The target is a Bacillus protein annotated as a group-specific protein, and the sequence used here may be one domain of it. The site spans several strands and adjoining loops, mixing hydrophobic, polar and charged side chains.

Target sequence: MFKKIILSSTILLGTLGITTLSFPELSLTKAEAAINDAKIQKVKVAGKDYENGTDVPAYMTGSFSMVGDKGVTYTIKQYEFNKVIGTTNVTTKGLSSPVVFSMPITEGNKYEVTYNGRVISTFVVRGH

Starting minibinder, 64 residues: GLELPDPDPSKKPDPEYLKEVKKEIKRLRKEDPEGFRKKIVALFNEYYLKTGVPLSRARIFAPN

Modelled complex:
Amino acid sequence: MFKKIILSSTILLGTLGITTLSFPELSLTKAEAAINDAKIQKVKVAGKDYENGTDVPAYMTGSFSMVGDKGVTYTIKQYEFNKVIGTTNVTTKGLSSPVVFSMPITEGNKYEVTYNGRVISTFVVRGH
Amino acid sequence: GLELPDPDPSKKPDPEYLKEVKKEIKRLRKEDPEGFRKKIVALFNEYYLKTGVPLSRARIFAPN
């Protein structure tokens, strides 16, 4: 069991991993890569699935299917043309386990998946 | 996750309702230019949930 004094100092320099063959940097890199693989896969509108970059019915609620790293909460920013008109938070269940969230489809919509203010991926529809 | 039900292909939009919706959209655009599109989404979703008939901007404003 680490003593308090040793643990406090070791936290700053204990990542020198030489003695432990530490994997914290590898683990952080894998976690960061998984976070960055998040994306909206499709949107369902009135019983039909639509891919990124397609024409979809405007003025309907879309049910968006999204993947992302397990337990990570992303902020989805919805743009109408160039103006943010809404946001929602989505906590994902893993890159192979889609979750569904709802947002309206208006006009000139872009949905940015963001994490800590960083844009991870973008889903665009042309509302008609 | 929450999904809306599938549409009812046996149902068609009520023509009188479409006329009223078009008028309401024009009114909302004038009265609430920043929020009218979301209000229209709420209106179309409500109609869809009640009737199974999907509306859209194109269906409301399609030329005849």
């Amino acid at each position: 069991m680490f003593k308090k004094i040793i643990l406090s100092s070791t936290i700053l320099l204990g990542t020198l991993g030489i003695t432990t063959l530490s994997f914290p940097e590898l683990s952080l890199t894998k976690a960061e890569a998984a976070i960055n693989d998040a994306k909206i896969q499709k949107v369902k509108v009135a019983g039909k699935d639509y891919e990124n970059g397609t024409d979809v019915p405007a003025y309907m609620t879309g049910s968006f299917s999204m993947v992302g790293d397990k337990g990570v909460t992303y902020t989805i920013k919805q743009y109408e043309f160039n103006k943010v008109i809404g946001t929602t938070n989505v906590t994902t269940k893993g890159l192979s386990s889609p979750v569904v969230f709802s947002m309206p489809i208006t006009e000139g919509n872009k949905y940015e998946v963001t994490y800590n203010g960083r844009v991870i991926s973008t889903f665009v529809v042309r509302g008609h | 996750g929450l999904e809306l039900p599938d549409p009812d292909p046996s149902k068609k939009p009520d023509p009188e309702y479409l006329k009223e919706v078009k008028k309401e959209i024009k009114r909302l655009r004038k009265e609430d230019p920043e929020g009218f599109r979301k209000k229209i989404v709420a209106l179309f979703n409500e109609y869809y949930l009640k009737t199974g008939v999907p509306l859209s901007r194109a269906r409301i404003f399609a030329p005849n």

Every structure and effect on binding described here comes from computation, not experiment. Each variant is made from, and compared with, the working design, meaning the best binder so far. All swaps are in the binder.

## Variant 1

Q: What follows from p.Leu4Phe in the N-terminal loop together with p.Arg37Ala in helix 2?

A: A large predicted loss, with no reliable bound arrangement. Leu4 only grazes the target, whereas Arg37 lies against target Tyr59 and Thr106 and forms salt bridges with Glu80 and Glu107. Alanine's lack of reach is a plausible cause, though the swaps are not separated.

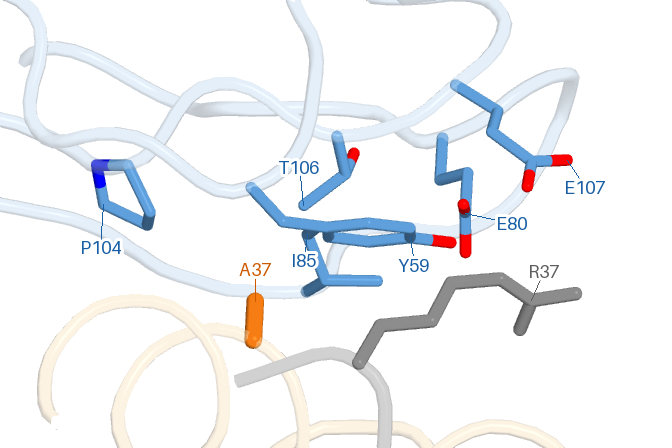
The p.Arg37Ala swap, with the old side chain gray, the new one orange, and target residues including Tyr59, Glu80 and Glu107 blue. These views use one predicted model apiece and draw its polar contacts as dashes; a bond that most other predictions lack is treated as absent in the text.

## Variant 2

Q: How do p.Asn45Phe in helix 2 and p.Pro54Val in the following loop fare?

A: They bring a large predicted loss, and the binder's placement becomes uncertain. Asn45 hydrogen-bonds to target Thr61, including its backbone, and Pro54 rests on target Ala46. A phenylalanine side chain cannot supply those bonds, but either swap could be responsible.

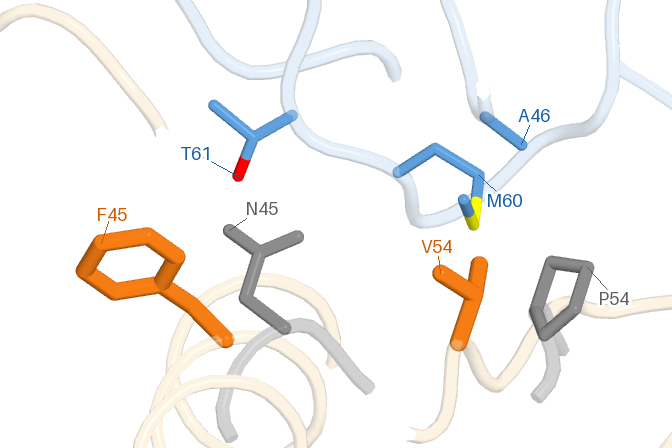
The p.Asn45Phe and p.Pro54Val swaps beside target Ala46, Met60 and Thr61.

## Variant 3

Q: What about p.Val41Ala in helix 2 with the loop swap p.Leu55Val?

A: The predicted loss is large, and no dependable complex emerges. Val41 sits against target Tyr59, Met60 and Pro104, while Leu55 makes only glancing contact. Alanine may underfill that hydrophobic patch, although the pairing leaves this unproven.

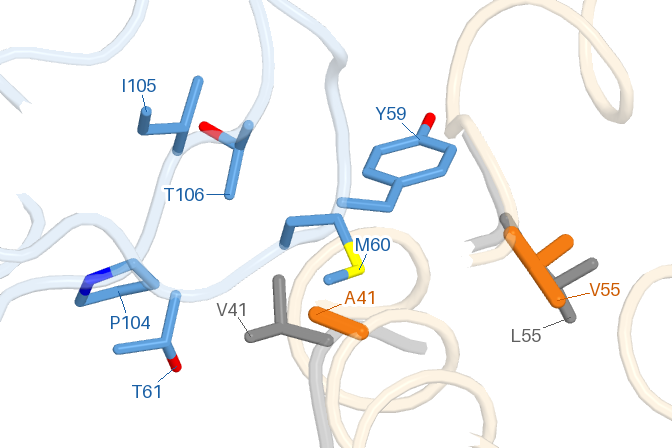
The p.Val41Ala and p.Leu55Val swaps, overlaid on the earlier pose, near target Tyr59, Met60 and Pro104.

## Variant 4

Q: What happens with p.Leu2Tyr near the N-terminus plus p.Arg37Asn?

A: This gives a predicted loss. Tyr2 adds packing against target Thr61 and backbone hydrogen bonds to Ser63 and Ser102. Asn37 hydrogen-bonds to target Glu80 and still meets Thr106, but gives up Tyr59 and both salt bridges. Binder Lys38 also leaves target Ile85. The new contacts apparently fail to compensate.

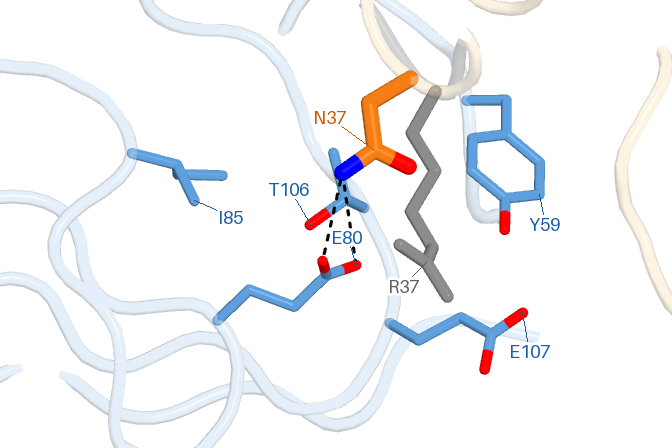
The p.Arg37Asn swap among target Tyr59, Glu80, Thr106 and Glu107.

## Variant 5

Q: How does p.Asp6Trp in the N-terminal loop compare?

A: It registers a predicted loss. Asp6 merely brushes target Gly47, and the variant cannot be placed reliably, so contacts do not explain the result.

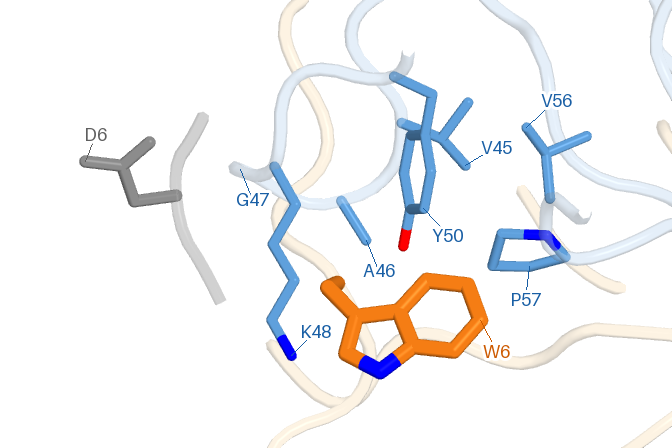
The p.Asp6Trp swap, overlaid on the earlier pose, near target Ala46, Gly47 and Lys48.

## Variant 6

Q: What does p.Asn45Asp do in helix 2?

A: It yields a predicted gain and joins the working design. Aspartate keeps the hydrogen bonds to target Thr61 and its backbone and now also packs against it, while binder Ala58 stops packing against target His128. Similar in size to asparagine, aspartate may be the better hydrogen-bond acceptor here.

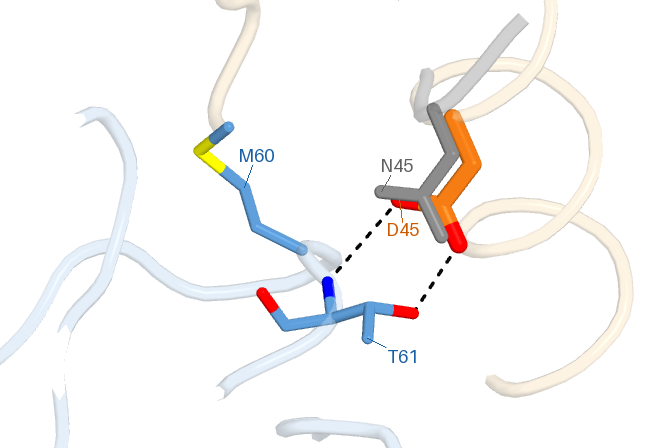
The p.Asn45Asp swap beside target Met60 and Thr61.

## Variant 7

Q: What is the effect of p.Ile40Met, also in helix 2?

A: A large predicted loss follows, leaving the binding geometry unresolved. Ile40 leans on target Tyr59. Methionine is also hydrophobic, so isoleucine's branched, less flexible shape may be what suits this ring.

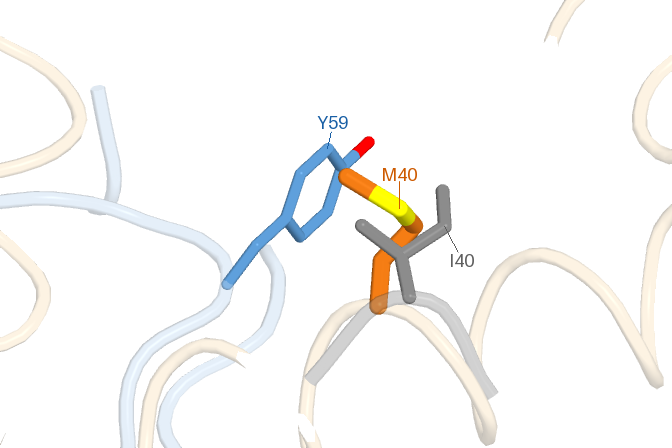
The p.Ile40Met swap, overlaid on the earlier pose, beside target Tyr59.

## Variant 8

Q: One helical turn along, what comes of p.Phe44Thr?

A: The result is a predicted gain, and Thr44 is carried forward with Asp45. Phenylalanine only packs against target Tyr59, whereas threonine also hydrogen-bonds to its backbone. Binder Ile60 and Phe61 now reach that tyrosine too, perhaps because the smaller side chain makes room. Binder Arg37 gives up its salt bridge to target Glu107.

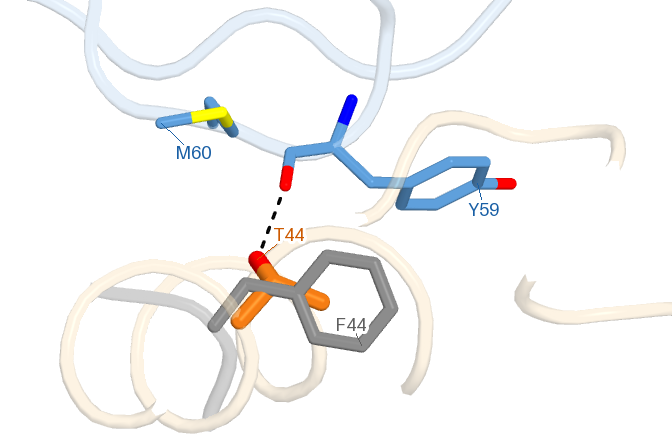
The p.Phe44Thr swap beside target Tyr59 and Met60.

## Variant 9

Q: How does p.Ser56Phe, just before helix 3, turn out?

A: It produces a large predicted loss. Serine skims target Ala58 and His128, while phenylalanine presses against both and Tyr59. The binder shifts, however, and its N-terminal loop loses contacts with target Lys44, Thr61 and Ser102. The added bulk seems to disturb the wider fit.

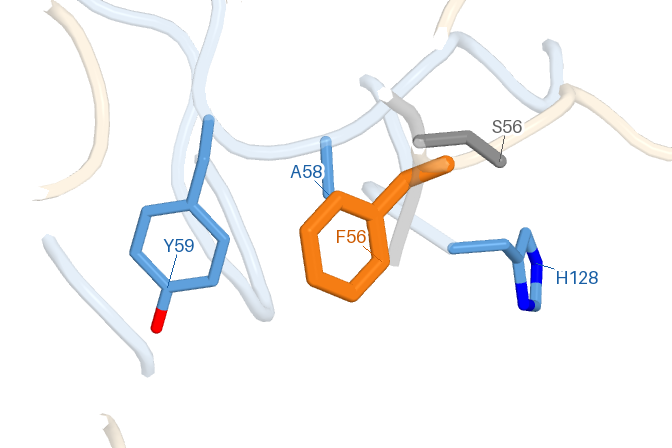
The p.Ser56Phe swap among target Ala58, Tyr59 and His128.

## Variant 10

Q: What does the loop swap p.Leu4Val change?

A: The outcome is a predicted loss. Leu4 rests on target Thr61 in the working design, and valine does too, so the contacts offer no clear explanation.

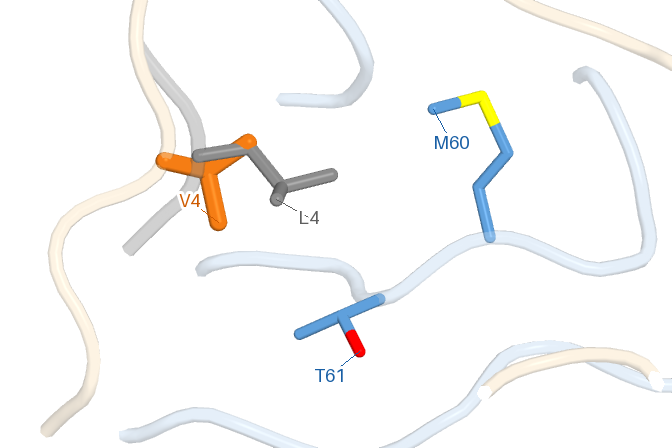
The p.Leu4Val swap near target Met60 and Thr61.

## Variant 11

Q: What if p.Leu4Tyr accompanies p.Arg57Lys in helix 3?

A: Together they cause a large predicted loss, without a trustworthy bound structure. Leu4 meets target Thr61, and Arg57 engages target Tyr59, Glu107 and His128. Lysine keeps the charge needed for the Glu107 salt bridge but lacks arginine's flat end group, while Tyr4 might crowd its surroundings. Either could matter.

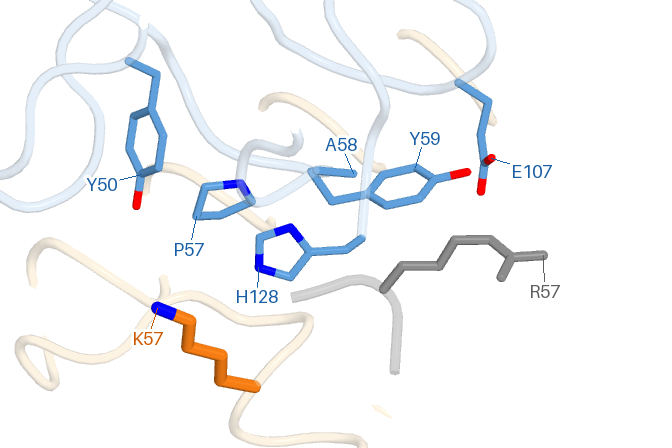
The p.Arg57Lys swap, overlaid on the earlier pose, near target Tyr59, Glu107 and His128.

## Variant 12

Q: How does the binder respond to p.Tyr48Arg in helix 2?

A: With a large predicted loss and no settled placement. Tyr48 covers target Ala46 and Met60, a nonpolar surface that probably suits an aromatic ring better than a charged group.

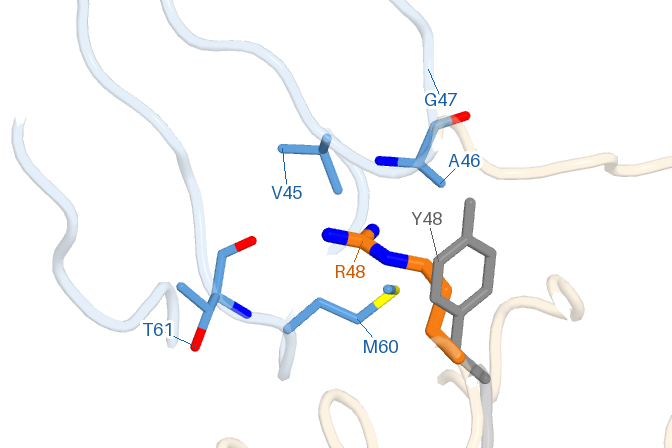
The p.Tyr48Arg swap, overlaid on the earlier pose, near target Ala46 and Met60.

## Variant 13

Q: What results from p.Arg37Trp in helix 2?

A: Predicted binding is essentially unchanged, and the working design keeps arginine. Tryptophan covers the same target residues, Tyr59, Glu80, Thr106 and Glu107, without the Glu80 salt bridge or Tyr59 hydrogen bond. Alongside the alanine and asparagine variants, this suggests that reach matters more than charge, though contacts elsewhere also rearrange.

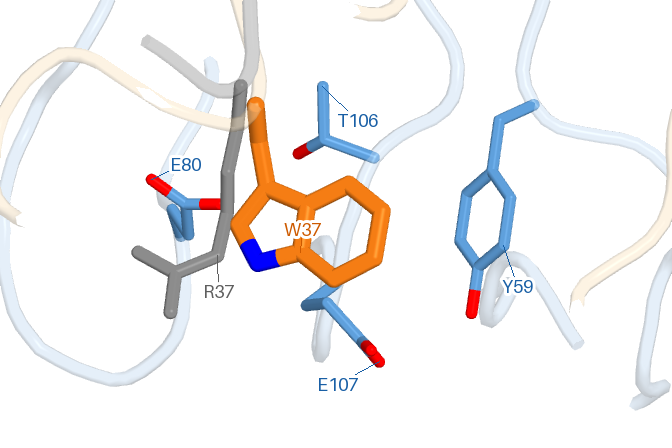
The p.Arg37Trp swap among target Tyr59, Glu80, Thr106 and Glu107.

## Variant 14

Q: And p.Lys38Trp at the neighboring position?

A: Here there is a large predicted loss. Lys38 lies along target Ile85 and hydrogen-bonds to its backbone. Tryptophan adds packing with target Pro104 and Thr106 but drops that bond, and binder Arg37 stops packing against target Tyr59, Glu80 and Glu107. The ring may displace its neighbor.

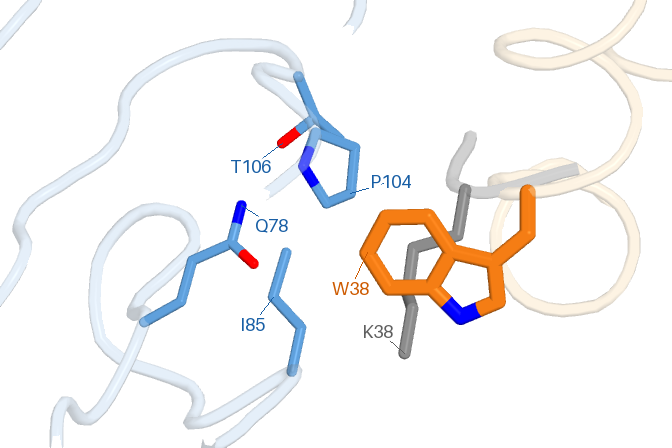
The p.Lys38Trp swap near target Ile85, Pro104 and Thr106.

## Variant 15

Q: Where does p.Tyr48Glu lead?

A: To a large predicted loss, with the complex poorly defined. Both charge signs have now fared badly opposite target Ala46 and Met60, which points to lost hydrophobic packing as the likely cause.

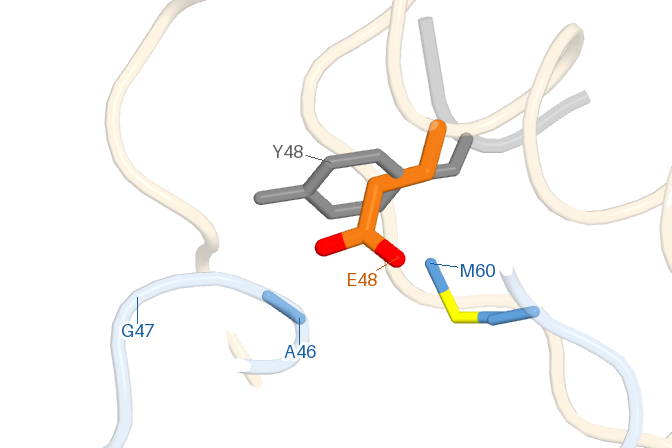
The p.Tyr48Glu swap, overlaid on the earlier pose, near target Ala46, Gly47 and Met60.

## Variant 16

Q: What do p.Gly1Leu at the N-terminus and p.Arg59Gln in helix 3 do together?

A: They give a predicted gain, and both enter the working design. Residue 1 hardly meets target Ser102 before or after, and residue 59 has no consistent target partner. Binder Lys38 picks up target Pro104, while binder Arg57 leaves target Tyr59. These changes do not clearly explain the gain, and neither swap can be credited alone.

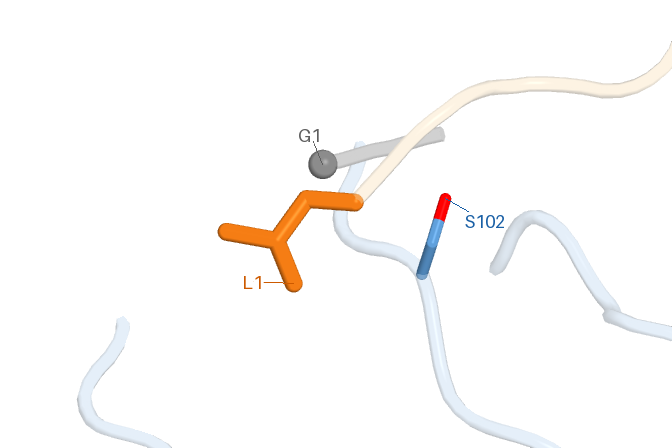
The p.Gly1Leu swap near target Ser102.

## Variant 17

Q: How does helix 2 take p.Lys38Met with p.Tyr48Ile?

A: The pair shows a large predicted loss. Met38 retains target Pro104 but loses Ile85, lacking the amino group to bond with its backbone. Ile48 retains target Met60 but loses Ala46. Each keeps only part of its predecessor's role, so both may contribute.

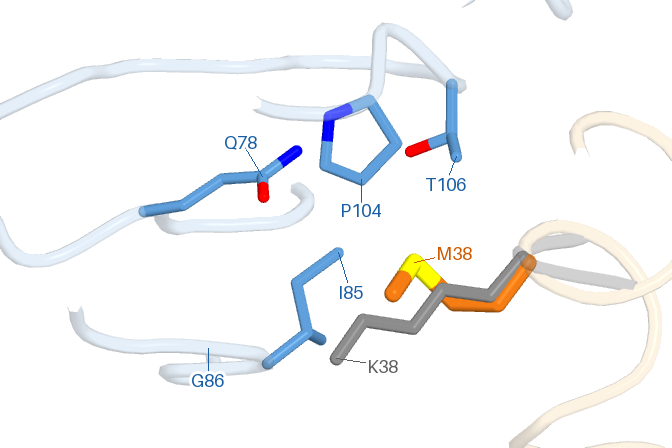
The p.Lys38Met swap near target Ile85, Gly86 and Pro104.

## Variant 18

Q: What happens with the loop swap p.Pro54Trp?

A: A large predicted loss results. Both side chains contact target Ala46 and Met60, but binder Leu4 loses target Thr61, and the salt bridge from binder Asp6 to target Lys44 disappears. Proline's compact, rigid ring may help keep the binder's loops in place.

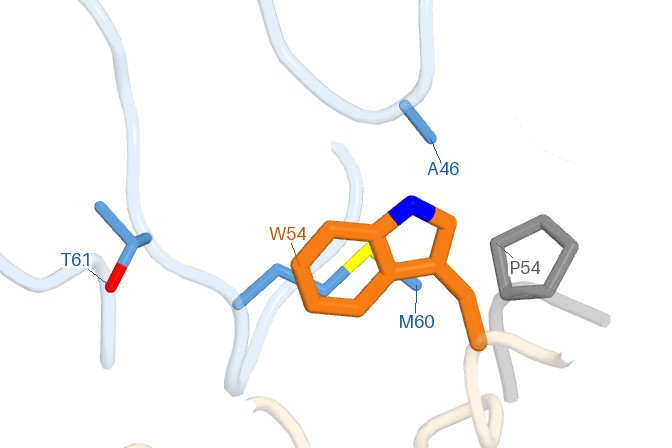
The p.Pro54Trp swap beside target Ala46, Met60 and Thr61.

## Variant 19

Q: What comes of combining p.Tyr48Met and p.Arg57Tyr?

A: The predicted loss is large. Met48 loses target Met60 and scarcely reaches Ala46. Tyr57 lies against target Tyr59 and His128 but cannot reproduce arginine's salt bridge to Glu107, which binder Arg37 takes up. N-terminal contacts also fall away, and the two swaps' effects cannot be separated.

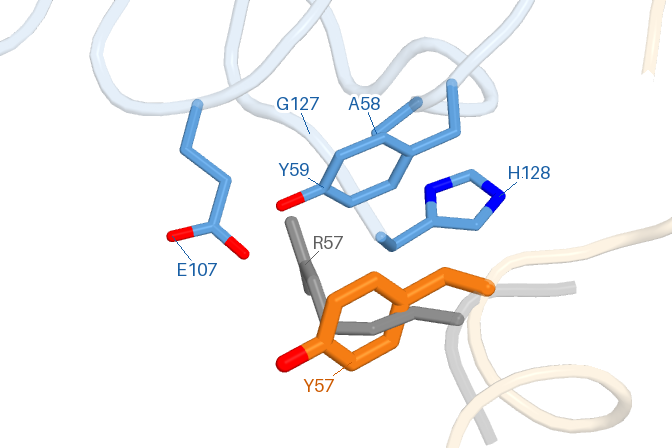
The p.Arg57Tyr swap near target Tyr59, Glu107 and His128.

## What the target wants

The best design overall is variant 16, carrying p.Gly1Leu, p.Phe44Thr, p.Asn45Asp and p.Arg59Gln. It shows a large predicted gain over the start, with a confidently modelled interface.

Final sequence: LLELPDPDPSKKPDPEYLKEVKKEIKRLRKEDPEGFRKKIVALTDEYYLKTGVPLSRAQIFAPN

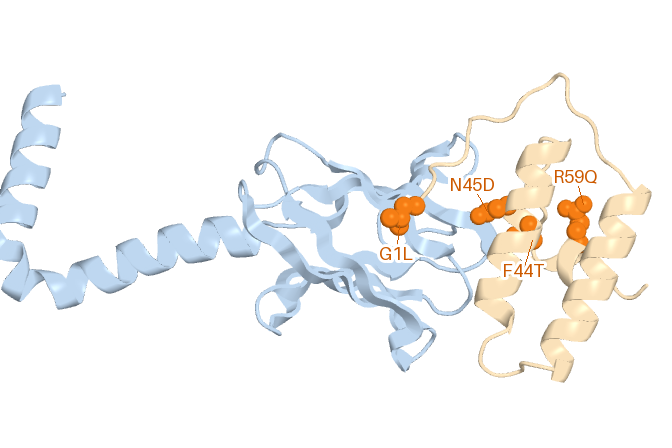
The whole final complex, with the target pale blue, the binder pale orange and side chains that differ from the start as orange spheres.

The predictions favor a binder whose helix 2 carries the interface around target Tyr59, Met60 and Thr61. Branched hydrophobic Ile40 and Val41 pack against that tyrosine, joined by Ile60 and Phe61 from helix 3. Small hydrogen-bonding side chains suit binder positions 44 and 45: threonine for the backbone of target Tyr59, and aspartate for target Thr61. Aromatic Tyr48 and compact Pro54 cover target Ala46 and Met60.

Around this core, the predictions favor a long or large side chain at binder position 37, lysine at 38 to reach the backbone of target Ile85, and probably arginine at 57 opposite target Glu107, although that position changes only in pairs. In the binder's N-terminal loop, leucine is preferred at position 4, while acidic Glu3 and Asp6 pair with target Lys44.

The predictions disfavor charge at binder position 48, methionine at 40, and bulky aromatics at 6, 38, 54 or 56. Extra local packing appears to be a poor trade when it pulls other parts of the binder off the target.